Student: The target is adenylate kinase from Malacoplasma: MKLVLLGAPGCGKGTISDYLVKNYGLVHLSTGDIFRQTIDQKGPYWEELKSYISKGLLVPDELTNKILKNALDKNMDKSFILDGCIRTIAQADFLSTILDIDLALYLEVPFDVLEKRLTGRRICSKCKRIYNIHYSAPKKEDICDDDGEFLIQRKDDQKEIIDERMKVYRTNSEPLIKYYEKLNKLVAINSENLDDLEKNIDDLFINKFNLRKIA

The starting minibinder is: GDEETMEKIKENLEEIKELFEKLKEARKKYFKEGTEEALDRVEDILVQIMKVIARLRKNVDEMEEESEELKELKYYFYDYQNRVFQLMDYFMPQ

Structure prediction before any mutation:
């Protein structure tokens, strides 16, 4: 099972990725994680990659493609999720030369819901448990239910930064959605209500792809 | 007018250049030391850059006429934007 995961910041990509990893044994792959692991473990191309990142220069597509291919080759016998690895048509075309994906999973959420989720997000400073002041509030304001430590807001969960990220996301994602629609690989799931998301995923995986939960 | 908006664009691009220089030094320290404090400094600067990027987008969107000078400034704006998003994915995942 080879998935491409599409969705705006705050749409539930982390939640669904964790669920798929735990219950269906998928491996989660993101470009950021692959880059960090390559540098940290001194994997193939690590010195060149580190040079671009440390200088704040865009990593060229040729180098990104080599590193992505290496990571995919190590996981080709497994099921995996590509999260944030494909952002352009050129990158989608390159991926098609390596493997045939089973599904582009698009998590749909209205913008005002995303903004409310991100601005309301709180994270325990100690255990990193995630709360939301609107949807999953702690029992005591700004206090973690598990350890009593202070909750913090991510520095980038500010409205003006969220608005900018959303504009860039929309510009980049629209062609990708169309690309995978034309291939008949796109499935859209409403992620407005995260409580229903696990059921909707199970219905898709079990009924359409005849998969079985592992755990 | 467009003249005042163009001046704001240039000023904001200069601010971004200065922040990228500070980010360069913060990144060098992070890759040398690997501490949470060094990472926190990188994150602070990235957030500052994102705020300037948001202001620049508003200024660019307010421009009524597309001059050759504006085209050149937009090229730098989109380059900085792409660079900061890549760095945020690396240093500030999810």
């Amino acid at each position: 099972m080879k998935l491409v995961l599409l969705g705006a910041p705050g749409c539930g990509k982390g939640t669904i990725s964790d669920y798929l990893v735990k219950n269906y044994g998928l491996v989660h792959l993101s470009t950021g994680d692959i880059f960090r692991q390559t540098i940290d473990q001194k994997g193939p191309y690590w010195e060149e990659l580190k040079s671009y990142i440390s200088k704040g220069l865009l990593v060229p597509d040729e180098l990104t493609n080599k590193i992505l291919k290496n990571a995919l080759d190590k996981n080709m016998d497994k099921s995996f999720i590509l999260d944030g690895c494909i952002r352009t048509i050129a990158q989608a075309d390159f991926l098609s030369t390596i493997l045939d994906i089973d599904l582009a999973l698009y998590l749909e959420v209205p913008f005002d819901v995303l903004e409310k989720r991100l601005t309301g997000r709180r994270i325990c400073s100690k255990c990193k448990r995630i709360y939301n002041i609107h949807y999953s509030a702690p029992k005591k304001e700004d206090i973690c239910d598990d350890d009593g430590e202070f909750l913090i807001q991510r520095k980038d969960d500010q409205k003006e930064i969220i608005d900018e990220r959303m504009k860039v996301y929309r510009t980049n994602s629209e062609p990708l959605i169309k690309y995978y629609e034309k291939l008949n690989k796109l499935v859209a799931i409403n992620s407005e209500n995260l409580d229903d998301l696990e059921k909707n995923i199970d219905d898709l995986f079990i009924n359409k792809f005849n998969l079985r939960k592992i755990a | 007018g467009d003249e005042e908006t163009m001046e704001k664009i240039k000023e904001n691009l200069e601010e971004i250049k200065e922040l990228f220089e500070k980010l360069k030094e913060a990144r060098k320290k992070y890759f040398k030391e690997g501490t949470e404090e060094a990472l926190d400094r990188v994150e602070d600067i990235l957030v500052q850059i994102m705020k300037v990027i948001a202001r620049l987008r508003k200024n660019v969107d307010e421009m009524e006429e597309e001059s050759e000078e504006l085209k050149e400034l937009k090229y730098y704006f989109y380059d900085y934007q792409n660079r900061v998003f890549q760095l945020m994915d690396y240093f500030m995942p999810q």

Tutor: All structures and binding outcomes here are computed; none comes from a measurement.

Student: What happens if we edit the binder's arginine 57 to histidine?

Tutor: It comes out ahead in the prediction and becomes the template, the design that further edits build on. On helix 2, histidine still lies against target Glu164 and Lys167, with a hydrogen bond to Glu164 replacing the salt bridge. Binder Ala54 now touches Glu164, and binder Asp61 pairs with Lys167. A shorter, mostly neutral side chain may sit more comfortably beside that lysine.

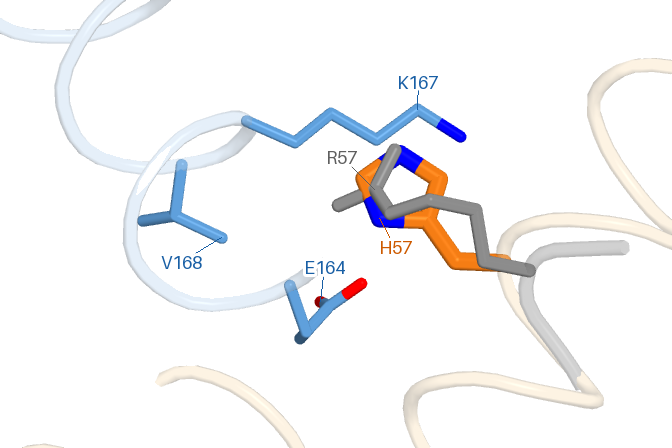
Arginine 57 to histidine near target Glu164, Lys167 and Val168, with the old side chain gray, the new one orange and target residues blue. Each close-up shows one of several predicted models, with close polar atoms joined by dashes; the text goes by what most predictions agree on, which may be fewer bonds.

Student: How about arginine 27 to tryptophan, histidine 57 to arginine and methionine 92 to tyrosine?

Tutor: That scores far below the template. Restoring arginine undoes the previous gains at binder Ala54 and Asp61. On helix 1, Trp27 touches target Ser54 but lacks arginine's hydrogen bonds to the backbone there. In the tail, Tyr92 loses a backbone hydrogen bond to target Arg154. Each could contribute.

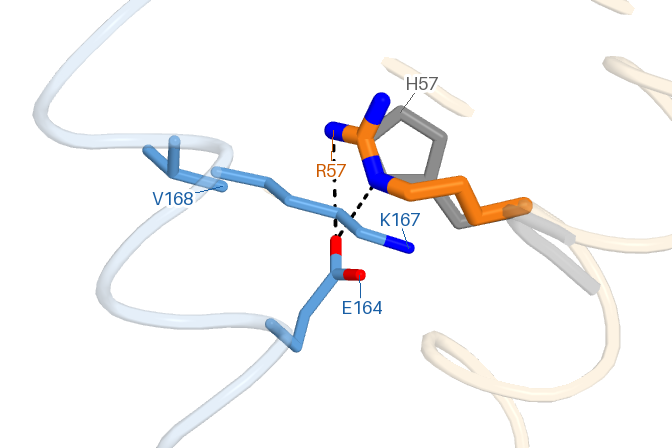
Histidine 57 to arginine, with target Glu164, Lys167 and Val168.

Student: And aspartate 44 to lysine, phenylalanine 85 to leucine and aspartate 89 to arginine?

Tutor: This is predicted to bind much more weakly. Asp44 on helix 2 pairs with target Lys155, and Asp89 on helix 3 with target Arg87. Reversing their charges breaks both salt bridges and sets arginine beside arginine, a likely cost. Leu85 also reaches less of the target, keeping only Val168.

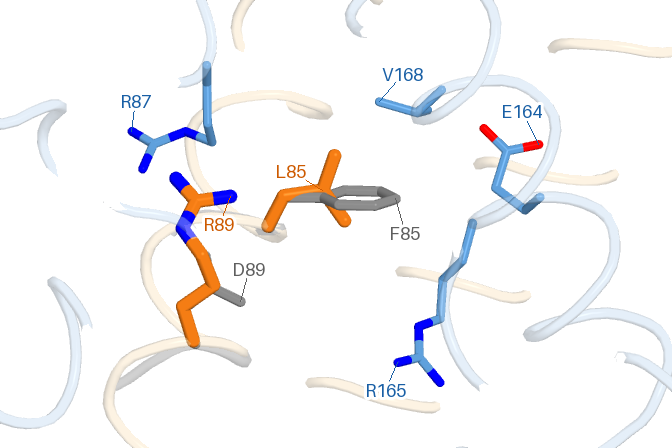
Aspartate 89 to arginine and phenylalanine 85 to leucine, with target Arg87, Glu164, Arg165 and Val168.

Student: What about aspartate 40 to serine, asparagine 82 to isoleucine and phenylalanine 85 to tyrosine?

Tutor: The design comes out behind in the prediction. Ser40, on helix 2, hydrogen-bonds to target Lys155 but cannot form a salt bridge, although binder Glu43 picks one up. Ile82, on helix 3, keeps touching target Leu58, while Tyr85 loses target Glu164. No single edit can be blamed.

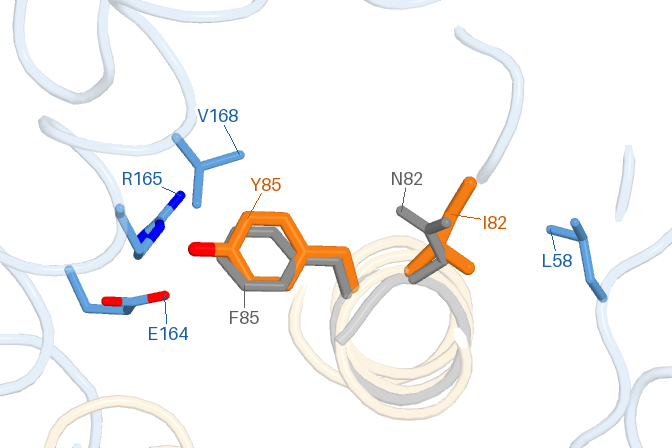
Phenylalanine 85 to tyrosine and asparagine 82 to isoleucine, with target Leu58, Glu164, Arg165 and Val168.

Student: Methionine 92 to phenylalanine?

Tutor: The prediction is that it is harmful. The ring rests on target Lys155 and Asp156, but the backbone hydrogen bond to Arg154 goes, as it does with tyrosine. Binder Gln94 also lets go of target Arg121. A rigid ring may displace the tail where flexible methionine fits.

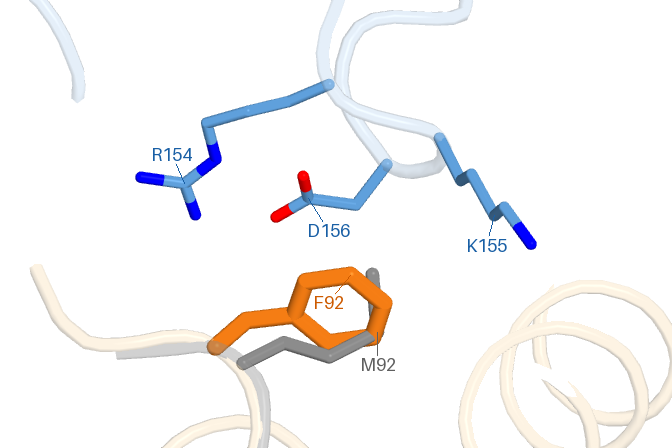
Methionine 92 to phenylalanine, with target Arg154, Lys155 and Asp156.

Student: Suppose we change glutamine 81 to glutamate, phenylalanine 85 to methionine and glutamine 86 to glutamate.

Tutor: We get what is expected to be a weaker binder. On helix 3, Glu81 faces target Glu164 with a like charge in place of a hydrogen bond. Glu86 loses glutamine's packing and its bonds to the backbone of target Leu57 and Val59, plausibly in part because glutamate has no amide to donate from. Met85 retains target Arg165 and Val168.

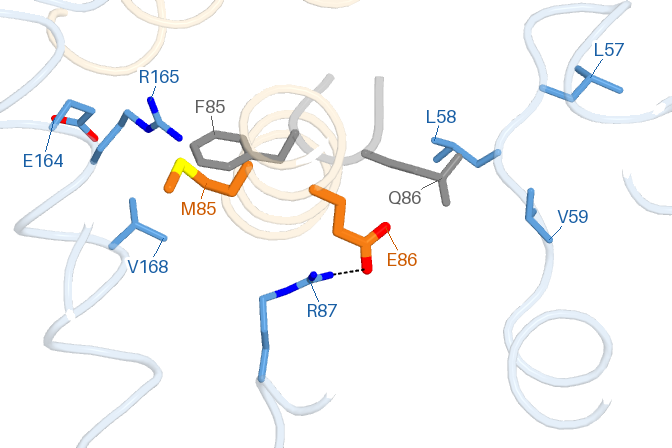
Glutamine 86 to glutamate and phenylalanine 85 to methionine, with target Leu57, Leu58, Val59, Arg87, Glu164, Arg165 and Val168.

Student: What does glutamate 43 to glutamine do?

Tutor: It scores below the template. On helix 2, glutamine rests against target Lys155, which glutamate only grazes, but the binder's tail loses hydrogen bonds to target Arg154 and Arg121. Removing a negative charge near this basic patch may matter, though the local contacts don't explain the result.

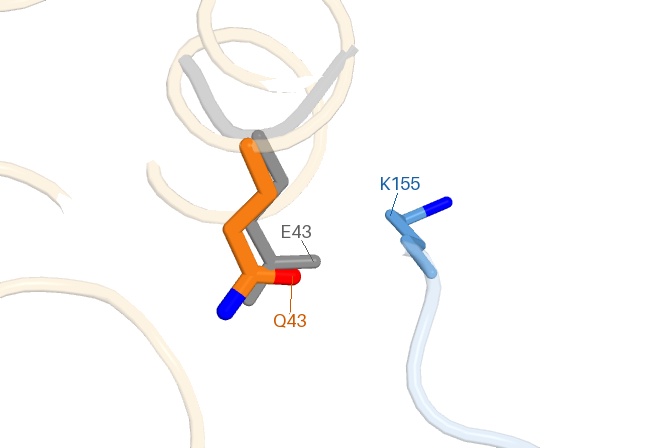
Glutamate 43 to glutamine, with target Lys155.

Student: And lysine 24 to glutamate?

Tutor: That is predicted to be harmless, with no gain, so the template stays. Neither side chain makes a lasting contact with the target from this spot on helix 1, which probably explains why the charge can flip.

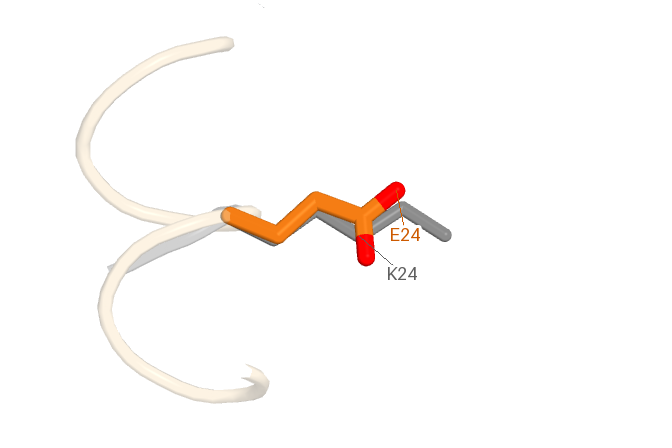
Lysine 24 to glutamate, with no target residue close enough to draw.

Student: How do phenylalanine 31 to histidine, glutamine 81 to glutamate and aspartate 89 to proline fare?

Tutor: They come out far behind, and the prediction cannot place the binder reliably, so the new contacts are unknown. In the template, Phe31 on helix 1 covers target Lys50, Ile53 and Ser54. Histidine is more polar, proline can disrupt a helix and offers no charge for target Arg87, and Glu81 could again repel target Glu164. These are only possible causes.

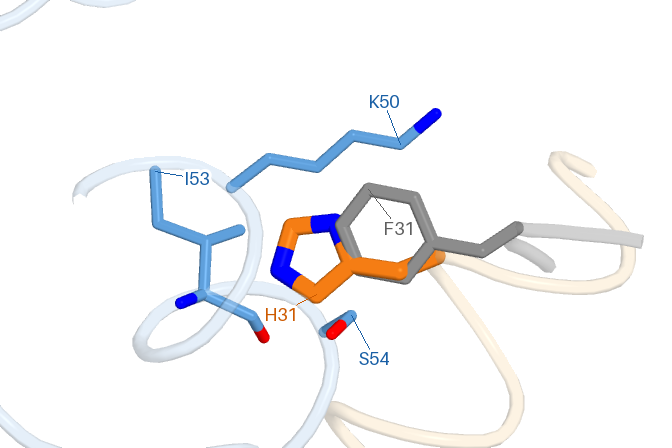
Phenylalanine 31 to histidine, with target Lys50, Ile53 and Ser54.

Student: What if we take phenylalanine 31 to lysine, aspartate 44 to asparagine and lysine 51 to isoleucine?

Tutor: Binding is predicted to be weaker. Lys31 gives up the ring's packing and brings a positive charge near target Lys50. Asn44 touches target Lys155 without a salt bridge. Ile51, on helix 2, keeps target Ile161 but loses Glu160 and the hydrogen bond to Gln158. Their shares of the loss are unclear.

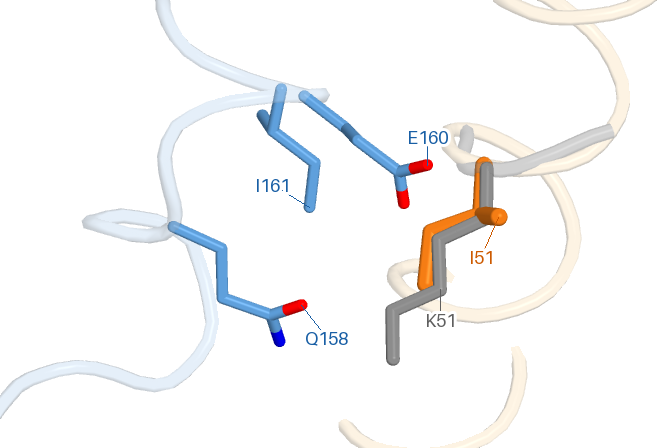
Lysine 51 to isoleucine, with target Gln158, Glu160 and Ile161.

Student: And valine 47 to isoleucine, lysine 51 to leucine and isoleucine 53 to leucine?

Tutor: They score about level with the template, which we keep. Along helix 2, Ile47 adds contact with target Asp156, Leu51 holds target Glu160 and Ile161 without the bond to Gln158, and Leu53 only brushes target Glu164. Gains and losses may cancel, and that bond appears dispensable here.

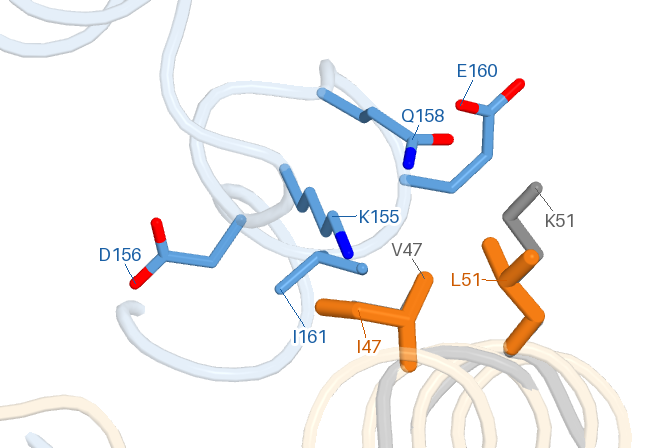
Valine 47 to isoleucine and lysine 51 to leucine, with target Lys155, Asp156, Gln158, Glu160 and Ile161.

Student: What about lysine 51 to histidine, phenylalanine 85 to leucine and glutamine 86 to methionine?

Tutor: The prediction hardly moves, so these are not carried forward. His51 hydrogen-bonds to target Gln158 and Glu160. Met86 loses the backbone bonds but nestles among target Ile53, Leu57, Leu58 and Val59, so hydrophobic packing may compensate. Leu85 is tolerated here, which suggests the charge reversals drove the large drop when it appeared before.

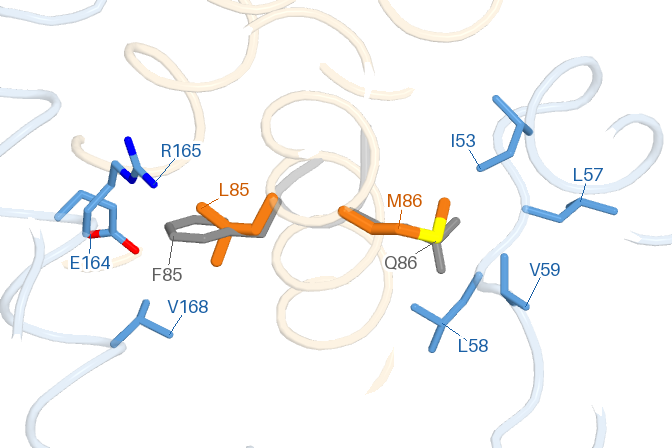
Glutamine 86 to methionine and phenylalanine 85 to leucine, with target Ile53, Leu57, Leu58, Val59, Glu164, Arg165 and Val168.

Student: Then aspartate 40 to threonine, glutamine 81 to arginine and phenylalanine 91 to glutamine?

Tutor: A much weaker binder is expected. Arg81 gains a salt bridge to target Glu164, but Thr40 loses target Lys155, and Gln91, at the end of helix 3, leaves target Ile53. Binder Arg27 also loses its backbone bonds to target Ser54 and Lys55. The losses seem to outweigh the new pairing.

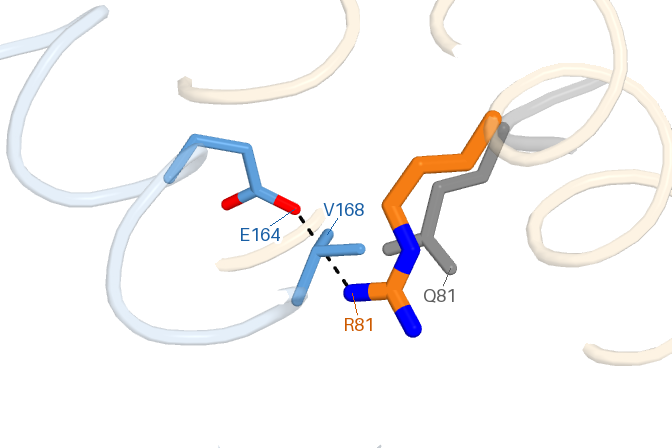
Glutamine 81 to arginine, with target Glu164 and Val168.

Student: How about leucine 23 to alanine, lysine 58 to arginine and asparagine 82 to glutamine?

Tutor: This design is predicted to bind more tightly and becomes the template. On helix 2, Arg58 forms a salt bridge with target Glu160, where lysine has no lasting contact. Gln82 keeps touching target Leu58, position 23 on helix 1 stays clear of the target, and binder Asp40 adds a backbone hydrogen bond with target Lys155. Arginine's reach is a plausible cause, but it is not tested alone.

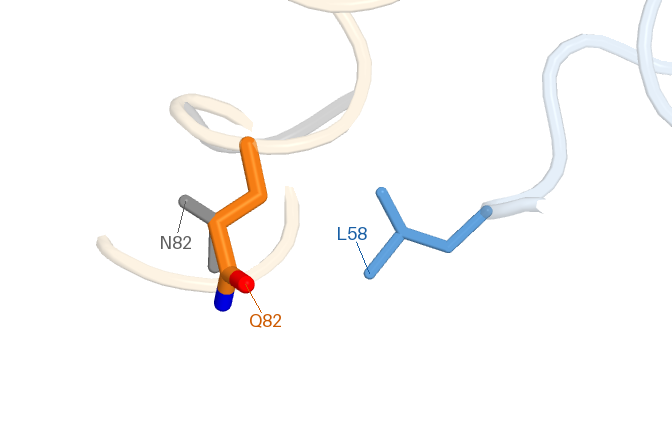
Asparagine 82 to glutamine, with target Leu58.

Student: And phenylalanine 91 to methionine?

Tutor: It scores far below the new template. Methionine only skims target Ile53, and contacts elsewhere go too, including binder Arg27's packing against target Ser54. Glutamine also loses Ile53, so the ring's size and shape seem to matter beyond hydrophobicity alone.

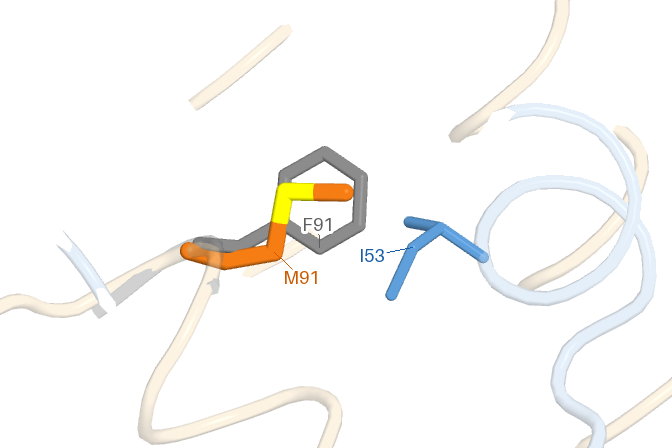
Phenylalanine 91 to methionine, with target Ile53.

Student: Which design is best overall?

Tutor: The one with leucine 23 to alanine, arginine 57 to histidine, lysine 58 to arginine and asparagine 82 to glutamine. It comes out far ahead of the start, with a confidently predicted interface: GDEETMEKIKENLEEIKELFEKAKEARKKYFKEGTEEALDRVEDILVQIMKVIARLHRNVDEMEEESEELKELKYYFYDYQQRVFQLMDYFMPQ

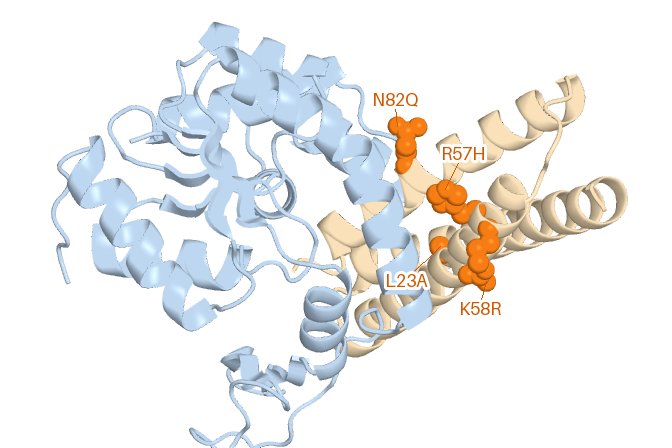
The final complex, with the target pale blue, the binder pale orange and side chains that differ from the start as orange spheres.

Student: So what does this target want from a binder?

Tutor: Around target Ile53, the predictions favor aromatic packing, most clearly from binder Phe91, alongside Phe31 and the never-edited Tyr90. Binder Arg27 and Gln86 bond to the nearby target backbone, though methionine seems tolerated at 86.

They favor acidic side chains at binder positions 40, 43 and 44 near target Lys155, and at 89 facing target Arg87. Along the target helix carrying Glu160 and Glu164, they favor binder His57 and probably Arg58, with latitude at 47, 51 and 85. The tail fares best with flexible Met92.

They argue against losing the ring at 91, adding one at 92 and, less certainly because those edits come in groups, putting proline at 89 or placing like charges together.